Biochemist: The target is an ArsR family transcriptional regulator from Zavarzinia: MSGIAQAWTAALRITMLRLLEGLPGRAANESILTDGVRAYAIMASRDQIAAQLAWLDEAGLVTSEEVGGLTLATLTQRGVDVAQGIAQHPGVKRPSPKA

The starting antibody Fv, numbered sequentially along each chain, is: VH: QVQLQESGPGLVKPSQTLSLSCTVSGGSVSGSRSIWSWIRQYPGKGLEWIGYILLLGLTIYNPSLKSRITISQHTSENQFSLKLNSVTVADTAVYYCARNGEGDALGLALEIWGQGTMVTVSS VL: QSVLTQPPSASGSPGQSVTISCTGTSSDDVYYRDISWYQHHPGKAPKLIISEVNPGPSGVPDRFSGSKSGNTASLTVSGLQAEDEAEYYCSSLDINFNLVFGGGTKLTVL

Predicted structure:
């Protein structure tokens, strides 16, 4: 994976975690996350979001469950800590402080 | 503590656009865990959720109204707004803005409400 | 999407208890998370009285309590008082994060 692609993927992951942290129940399906990252000018496909959710699940930052035929991802406590910048994960960009 | 106040016209003609603002005081409309909602109640009927806006500008709209709704944040005025296009008499209602509470485990519990503003759609 | 069903009315005498139900439909396999209850007196804003967050809303009398089992939530108002006469709404989020209100229950204090 190129350095640019790795940086883009790490930025997508933190953006997804920050979105989840702000959502009710700290959870969302792929459709909500796809729309949400576009507000940050990250033009990820639904398939790219699904792939990153799988990565985040394996990394222990979210858990996934199927509810009503939809995949729902929920932050773990580690995921919350990474989203808030309290903890670090090598595959996730550190959250930028808001200006 | 956070307070909310709705403002806008009380009378709108059919086919026009209803525009309402909700002014936030005692807090910031840009709060990272804040969910800003619009709700209405047609006279003699129950509460109907219109939509809400979250951090990052993510909006979620009632599917039955989605094609006519725009909800926006206006950081410089510390407000969020509702536009509802192509109104009819069926849009006559008291309109409320509301904000979620600060709890950790969430459904969307609307703890803070404005006083409401009556909007009549009439020729 | 209006999938939360409440009885349209309920009544009780002062001092009695009344329970208002709020049931999700079977056609929606999505389990509603975090049921909330609102009290609405005419001419005032709705007031959140029951939520699943901790701490819950402040300034709500202890005689208001909520419970949930499966797809059904219940609001119990004990020790009924005249000011409890109001409309009561349950609400929750569905899987698509739409906020859903029940149809409302008009509680009459006899």
């Amino acid at each position: 994976m190129s350095g640019i692609a790795q940086a883009w993927t790490a930025a997508l992951r933190i953006t997804m975690l920050r979105l989840l942290e702000g959502l009710p129940g700290r959870a969302a399906n792929e459709s909500i996350l796809t729309d949400g990252v576009r507000a940050y000018a990250i033009m990820a496909s639904r398939d790219q979001i699904a792939a990153q959710l799988a990565w985040l699940d394996e990394a222990g930052l979210v858990t996934s469950e199927e509810v009503g035929g939809l995949t729902l991802a929920t932050l773990t406590q580690r995921g919350v800590d990474v989203a808030q910048g309290i903890a670090q994960h090598p595959g996730v960009k550190r959250p930028s402080p808001k200006a | 503590q956070v307070q909310l106040q709705e403002s806008g016209p009380g009378l709108v003609k059919p086919s026009q656009t209803l525009s309402l603002s909700c002014t936030v005081s005692g807090g910031s409309v840009s709060g990272s865990r804040s969910i800003w909602s619009w709700i209405r109640q047609y006279p003699g009927k129950g509460l109907e959720w219109i939509g809400y806006i979250l951090l990052l500008g993510l909006t979620i709209y009632n599917p039955s109204l989605k094609s006519r709704i725009t909800i926006s944040q206006h950081t410089s005025e510390n407000q969020f707004s509702l536009k509802l296009n192509s109104v009819t008499v069926a849009d006559t209602a008291v309109y409320y803005c509301a904000r979620n509470g600060e709890g950790d485990a969430l459904g969307l519990a609307l703890e803070i409400w404005g006083q409401g503003t009556m909007v009549t759609v009439s020729s | 999407q209006s999938v939360l069903t409440q009885p349209p009315s309920a009544s009780g005498s002062p001092g009695q208890s009344v329970t208002i139900s709020c049931t999700g439909t079977s056609s929606d396999d999505v389990y509603y998370r975090d049921i909330s209850w609102y009290q609405h007196h005419p001419g005032k804003a709705p007031k959140l009285i029951i939520s699943e967050v901790n701490p819950g809303p402040s300034g709500v009398p202890d005689r208001f309590s909520g419970s949930k089992s499966g797809n059904t939530a219940s609001l119990t108002v004990s020790g009924l008082q005249a000011e409890d006469e109001a409309e009561y709404y349950c609400s929750s989020l569905d899987i698509n994060f739409n906020l859903v209100f029940g149809g409302g229950t008009k509680l009459t204090v006899l």

Structural biologist: All structures and binding effects here come from computation, not measurement.

Biochemist: The first step combines heavy Leu58Ile, heavy Leu106Ile and light Arg33Tyr. The original residues contact target Asp35, Pro24/Gly25 and Glu65, respectively. What is the expected effect?

Structural biologist: They are expected to diminish binding. No reliable pose emerges, so losing the Glu65 salt bridge is only a possible cause.

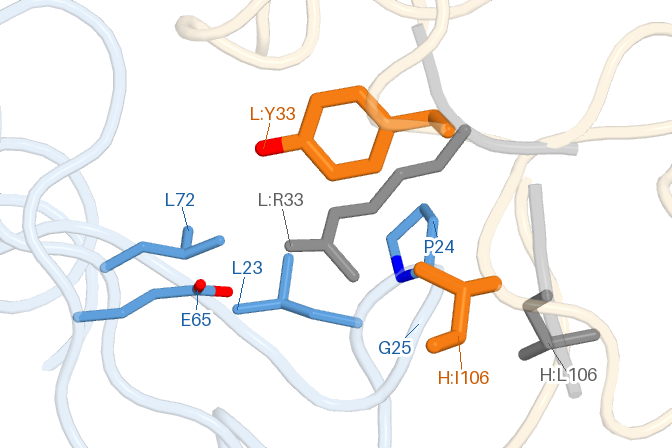
Heavy Leu106Ile and light Arg33Tyr are overlaid on the earlier pose near target Pro24 and Glu65, with old side chains gray, new ones orange and target residues blue. Dashes in these pictures mark polar contacts in a single prediction; the discussion ignores those that don't recur across predictions.

Biochemist: How does heavy Leu58Phe alone, beside target Asp35, affect binding strength?

Structural biologist: Predicted strength increases, making this the baseline. The ring keeps target Asp35 and adds Leu19, Ile32 and Gly36, probably filling a largely nonpolar helical surface better than leucine.

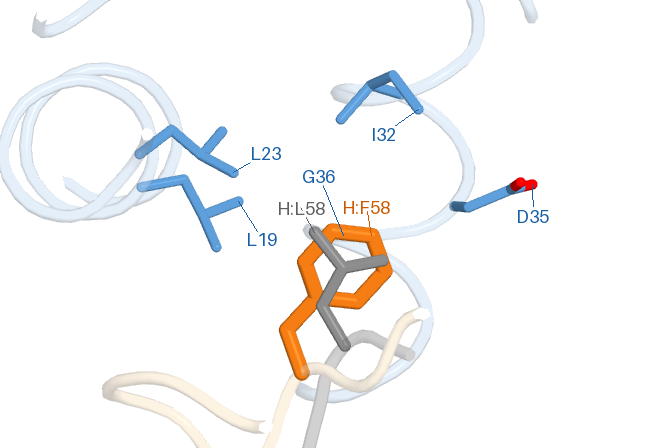
Heavy Leu58Phe is shown with target Leu19, Ile32, Asp35 and Gly36.

Biochemist: Heavy Ile35 rests on target Pro24. What is the consequence of Ile35Leu?

Structural biologist: Reduced binding is predicted. Leucine still meets Pro24, but light Leu93 and Phe97 lose it, and heavy Phe58 loses target Gly36. Moving the side chain's branch seems to unsettle neighboring packing.

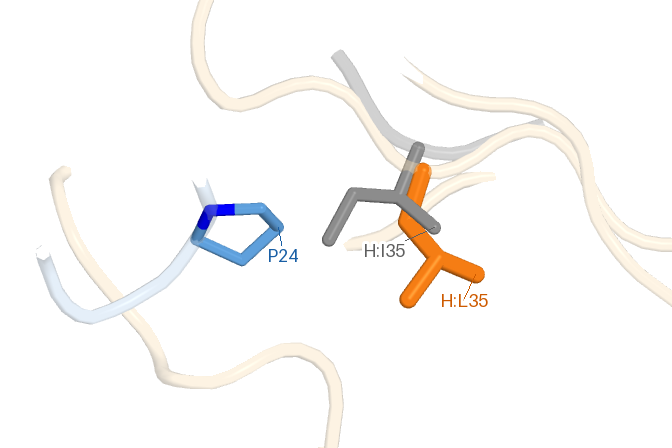
Heavy Ile35Leu appears by target Pro24, with the old binder overlaid on the new pose.

Biochemist: Heavy Leu108 also touches target Pro24. What should I expect from Leu108Ile?

Structural biologist: It is expected to diminish binding. The proline contact survives and heavy Phe58 gains target Leu23, but light Phe97 loses target Ile32. Again, shape appears to matter beyond hydrophobicity.

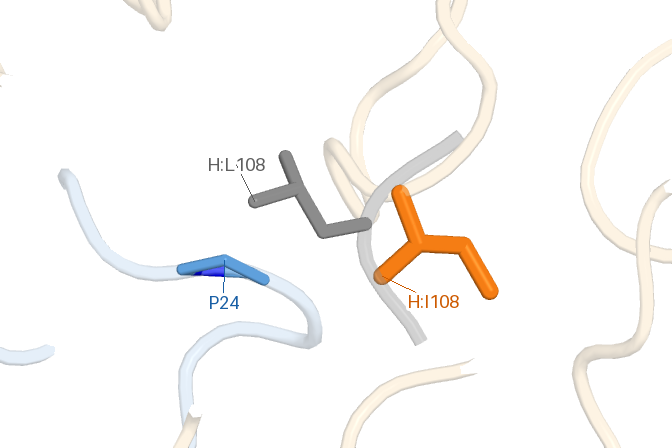
Heavy Leu108Ile is shown with target Pro24.

Biochemist: And the impact of heavy Leu108Ser, at that same proline contact?

Structural biologist: Computed binding strength decreases sharply, with no dependable pose. Small, polar serine presumably cannot replace leucine's nonpolar cover.

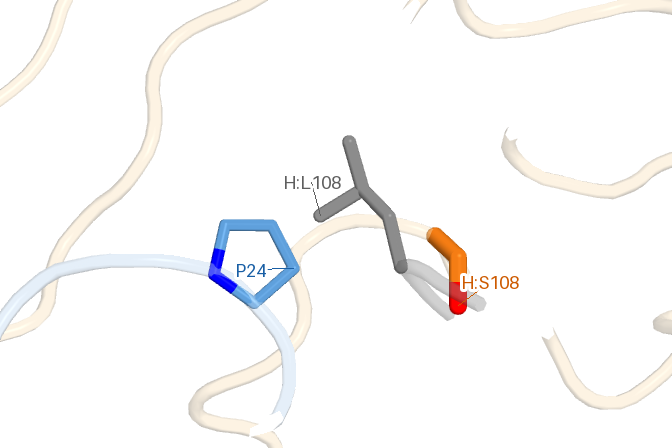
Heavy Leu108Ser is shown with target Pro24.

Biochemist: Next come light Asp28Asn, Tyr32Arg and Phe97Asn. Only the phenylalanine has steady contacts, with target Pro24, Ala27, Ala28, Ile32 and Leu72. What follows?

Structural biologist: Enhanced binding is predicted, and all three join the baseline. Light Arg32 forms a salt bridge with target Glu65 and lies against Val67. Light Asn97 hydrogen-bonds to target Ala27's backbone, light Asn96 to target Asn29, and heavy Tyr52 reaches target Pro24. These gains may outweigh the lost aromatic packing, though no single mutation can be credited.

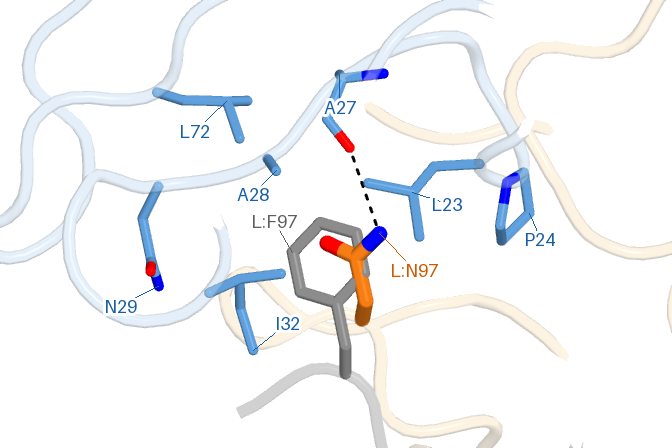
Light Phe97Asn is shown with target Pro24, Ala27, Asn29 and Ile32.

Biochemist: What is expected when light Asn96Arg and Asn97Thr replace those partners of target Asn29 and Ala27?

Structural biologist: Binding is expected to diminish greatly. Light Arg96 leans on target Leu70, while light Thr97 only grazes the surface. Both hydrogen bonds vanish, as does one from light Ile95's backbone to target Asn29, suggesting this polar network matters.

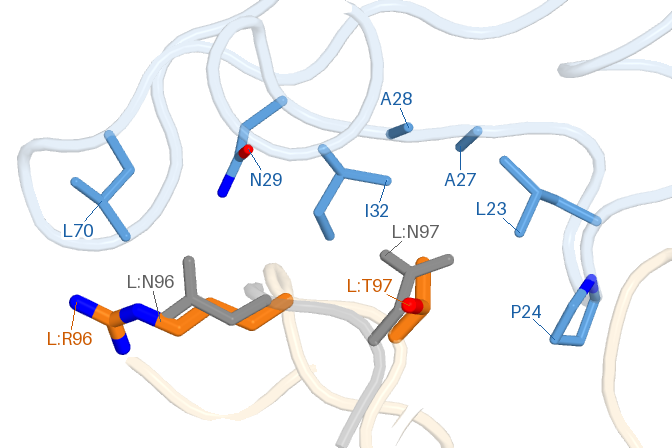
Light Asn96Arg and Asn97Thr appear with target Ala27, Asn29 and Leu70.

Biochemist: Heavy Leu54 sits against target Leu23. What is the impact of Leu54Glu?

Structural biologist: Predicted strength is essentially unaffected, so the baseline stays. Glutamate skims target Gly22 and Leu23, and heavy Arg33 loses its salt bridge to target Glu21. The contacts don't explain this tolerance.

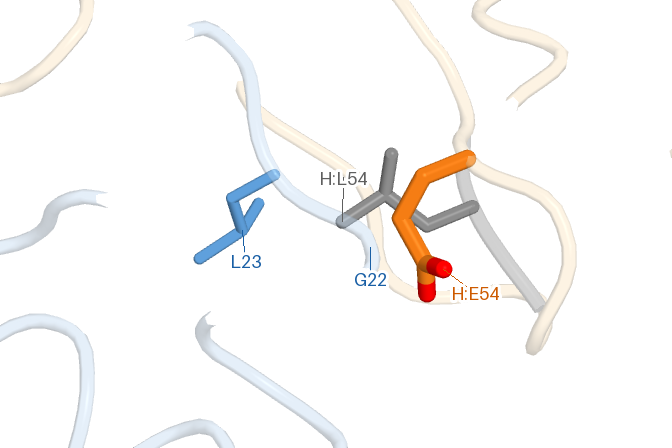
Heavy Leu54Glu is shown with target Gly22 and Leu23.

Biochemist: Consider heavy Arg33Ser with light Arg32Ile and Asn97Met. The baseline residues pair with target Glu21, Glu65 and Ala27, respectively. What is the consequence?

Structural biologist: Reduced binding, as modelled. Serine and isoleucine make no lasting contact, and methionine hardly any. Losing both salt bridges and the hydrogen bond probably outweighs light Tyr31's new contact with target Val67.

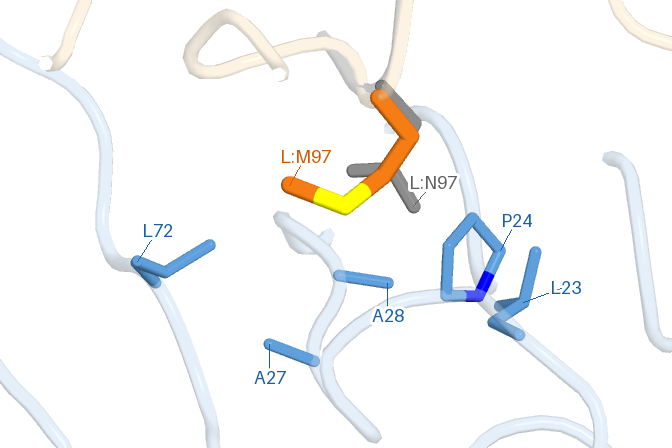
Light Asn97Met appears with target Pro24, Ala27 and Leu72.

Biochemist: What about heavy Ile35Val, heavy Leu54Phe and light Ile95Leu, at positions touching target Pro24, Leu23 and Val67/Leu70, respectively?

Structural biologist: They are expected to have little effect and aren't kept. Most of that packing persists, which may explain it, although light Leu95 misses Leu70 and heavy Ala105 loses its backbone bond to target Gly25.

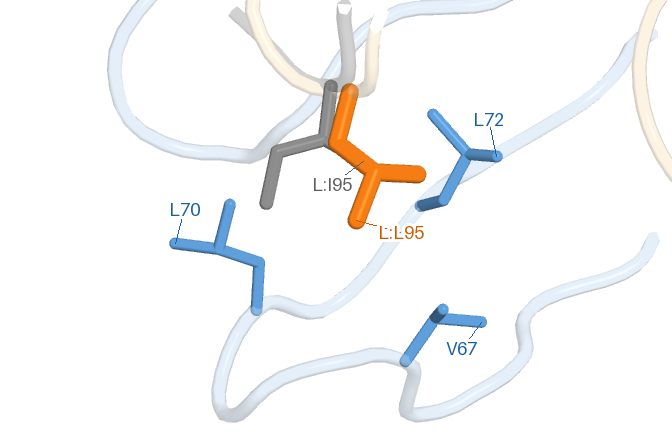
Light Ile95Leu is shown with target Val67, Leu70 and Leu72.

Biochemist: Now take heavy Arg33Tyr, heavy Phe58Leu and light Ile95Phe. The arginine pairs with target Glu21, the phenylalanine covers the patch around target Ile32, and the isoleucine meets target Val67 and Leu70. What happens to binding strength?

Structural biologist: It is predicted to decrease. Heavy Tyr33 hydrogen-bonds to Glu21, heavy Leu58 scarcely reaches its patch, and light Phe95 meets target Val67 and Leu72 while light Arg32 loses Val67. The missing salt bridge and heavy Phe58 ring are plausible, inseparable causes.

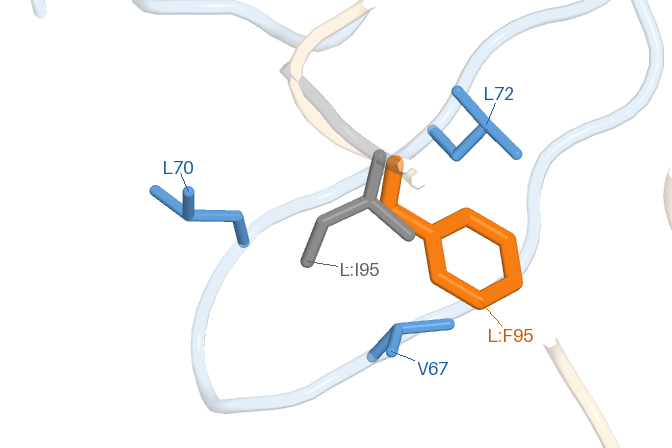
Light Ile95Phe is shown with target Val67, Leu70 and Leu72.

Biochemist: Heavy Leu56 touches target Tyr40, and heavy Ala105 shares a backbone hydrogen bond with target Gly25. What follows from Leu56Arg with Ala105Lys?

Structural biologist: Enhanced binding is predicted, and both enter the baseline. Heavy Arg56 keeps Tyr40 and hydrogen-bonds to target Ala99's backbone, as suits a long side chain with a polar tip. Heavy Lys105 makes only glancing contact, but heavy Asp104 settles against target Arg26, and light Arg32 against target Glu65. Either mutation could be responsible.

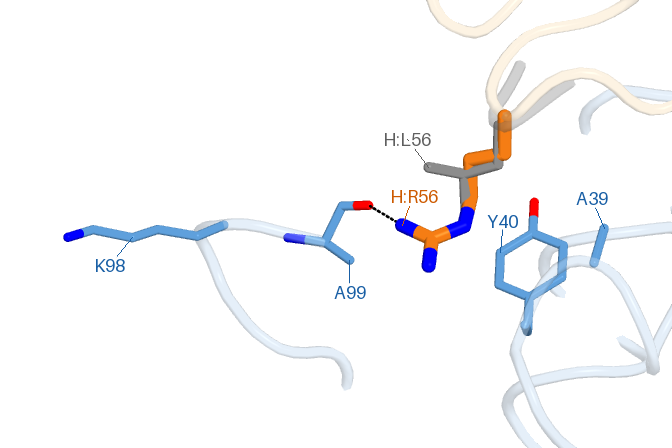
Heavy Leu56Arg appears with target Tyr40 and Ala99.

Biochemist: What should heavy Ser34Ala, Gly103Asp and Leu106Trp do? Only the leucine has a steady contact, now target Thr74.

Structural biologist: No appreciable effect is expected, so the baseline holds. Tryptophan reaches target Arg26 and Leu75 while heavy Asp104 loses its packing against Arg26, perhaps an even trade. The other two remain unengaged.

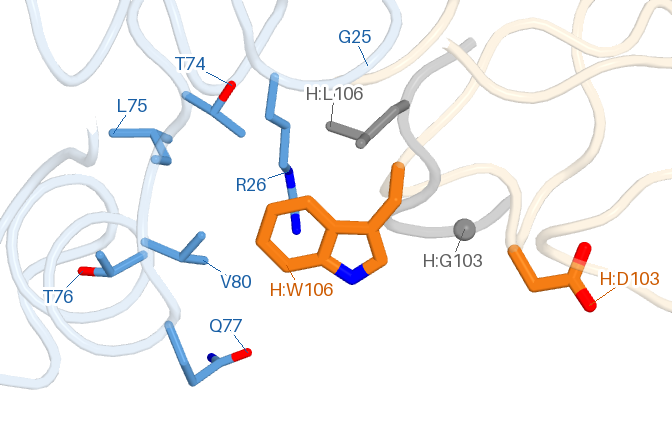
Heavy Leu106Trp and Gly103Asp appear with target Arg26, Thr74 and Leu75.

Biochemist: Heavy Arg33Gly, Arg56Gly and Gly107Ser replace partners of target Glu21, Tyr40/Ala99 and Gly25, respectively. What is their impact?

Structural biologist: Modelled binding strength decreases. Those contacts largely disappear, and heavy Leu106's new ones with target Gly22, Leu23 and Gly25 apparently cannot compensate.

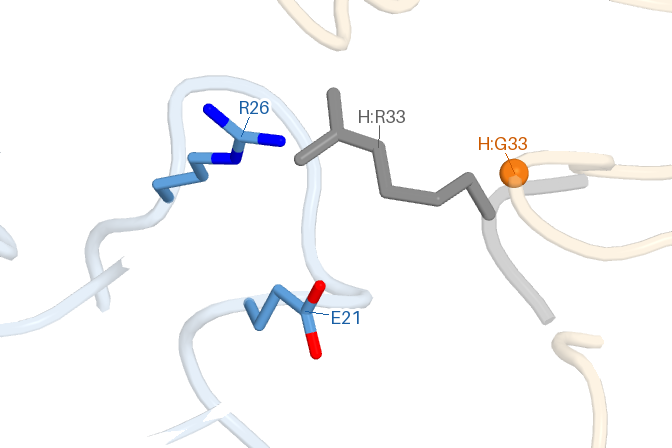
Heavy Arg33Gly is shown with target Glu21 and Arg26.

Biochemist: And the consequence of heavy Leu106Ile, heavy Gly107Ser and light Asp29Leu, where the baseline touches target Thr74, Gly25 and Val67, respectively?

Structural biologist: Predicted binding is roughly unaltered, and none is kept. Heavy Ile106 meets target Gly22 and Leu23, possibly offsetting the lost Gly25 backbone bond and fainter Val67 contact.

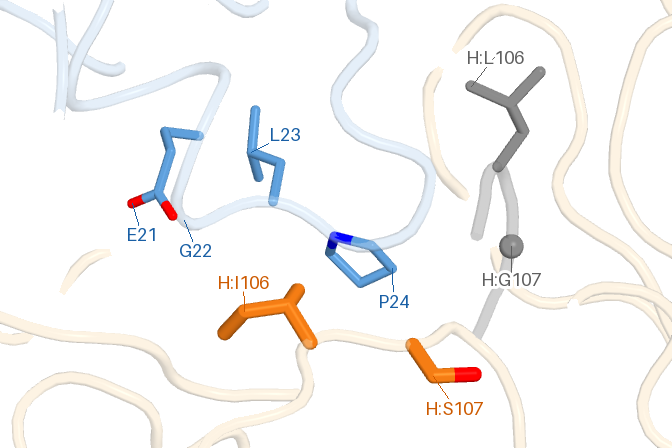
Heavy Leu106Ile and Gly107Ser appear near target Gly22, Leu23 and Pro24, with the old binder overlaid on the new pose.

Biochemist: Which design comes out best overall?

Structural biologist: The one carrying heavy Leu56Arg, Leu58Phe and Ala105Lys with light Asp28Asn, Tyr32Arg and Phe97Asn, predicted to bind far better than the start: VH: QVQLQESGPGLVKPSQTLSLSCTVSGGSVSGSRSIWSWIRQYPGKGLEWIGYILLRGFTIYNPSLKSRITISQHTSENQFSLKLNSVTVADTAVYYCARNGEGDKLGLALEIWGQGTMVTVSS VL: QSVLTQPPSASGSPGQSVTISCTGTSSNDVYRRDISWYQHHPGKAPKLIISEVNPGPSGVPDRFSGSKSGNTASLTVSGLQAEDEAEYYCSSLDINNNLVFGGGTKLTVL

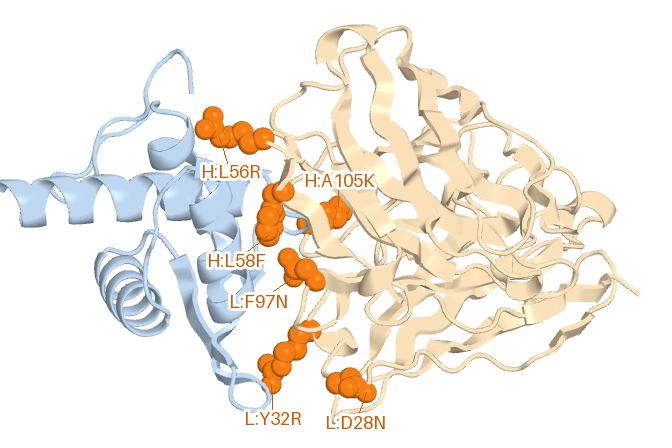
The final complex shows the target in pale blue, the binder in pale orange and changed side chains as orange spheres.

Biochemist: What does this target want from a binder?

Structural biologist: The predictions favor closely fitted nonpolar packing. An aromatic ring at heavy 58, against target Ile32 and Gly36, is the only gain isolated to one mutation. Around target Pro24, they prefer heavy Ile35 and Leu108.

They also favor specific polar partners: light Asn96 and Asn97 for target Asn29 and Ala27, and arginines at light 32, heavy 33 and heavy 56 for target Glu65, Glu21 and Tyr40/Ala99, respectively. That evidence comes from combined mutations, and the Glu21 bridge disappears once without evident cost.

Heavy 54 and 106 look more permissive. The predictions argue against swapping leucine and isoleucine at heavy 35 or 108, putting serine at heavy 108, replacing the light asparagine pair, or removing several interface arginines together.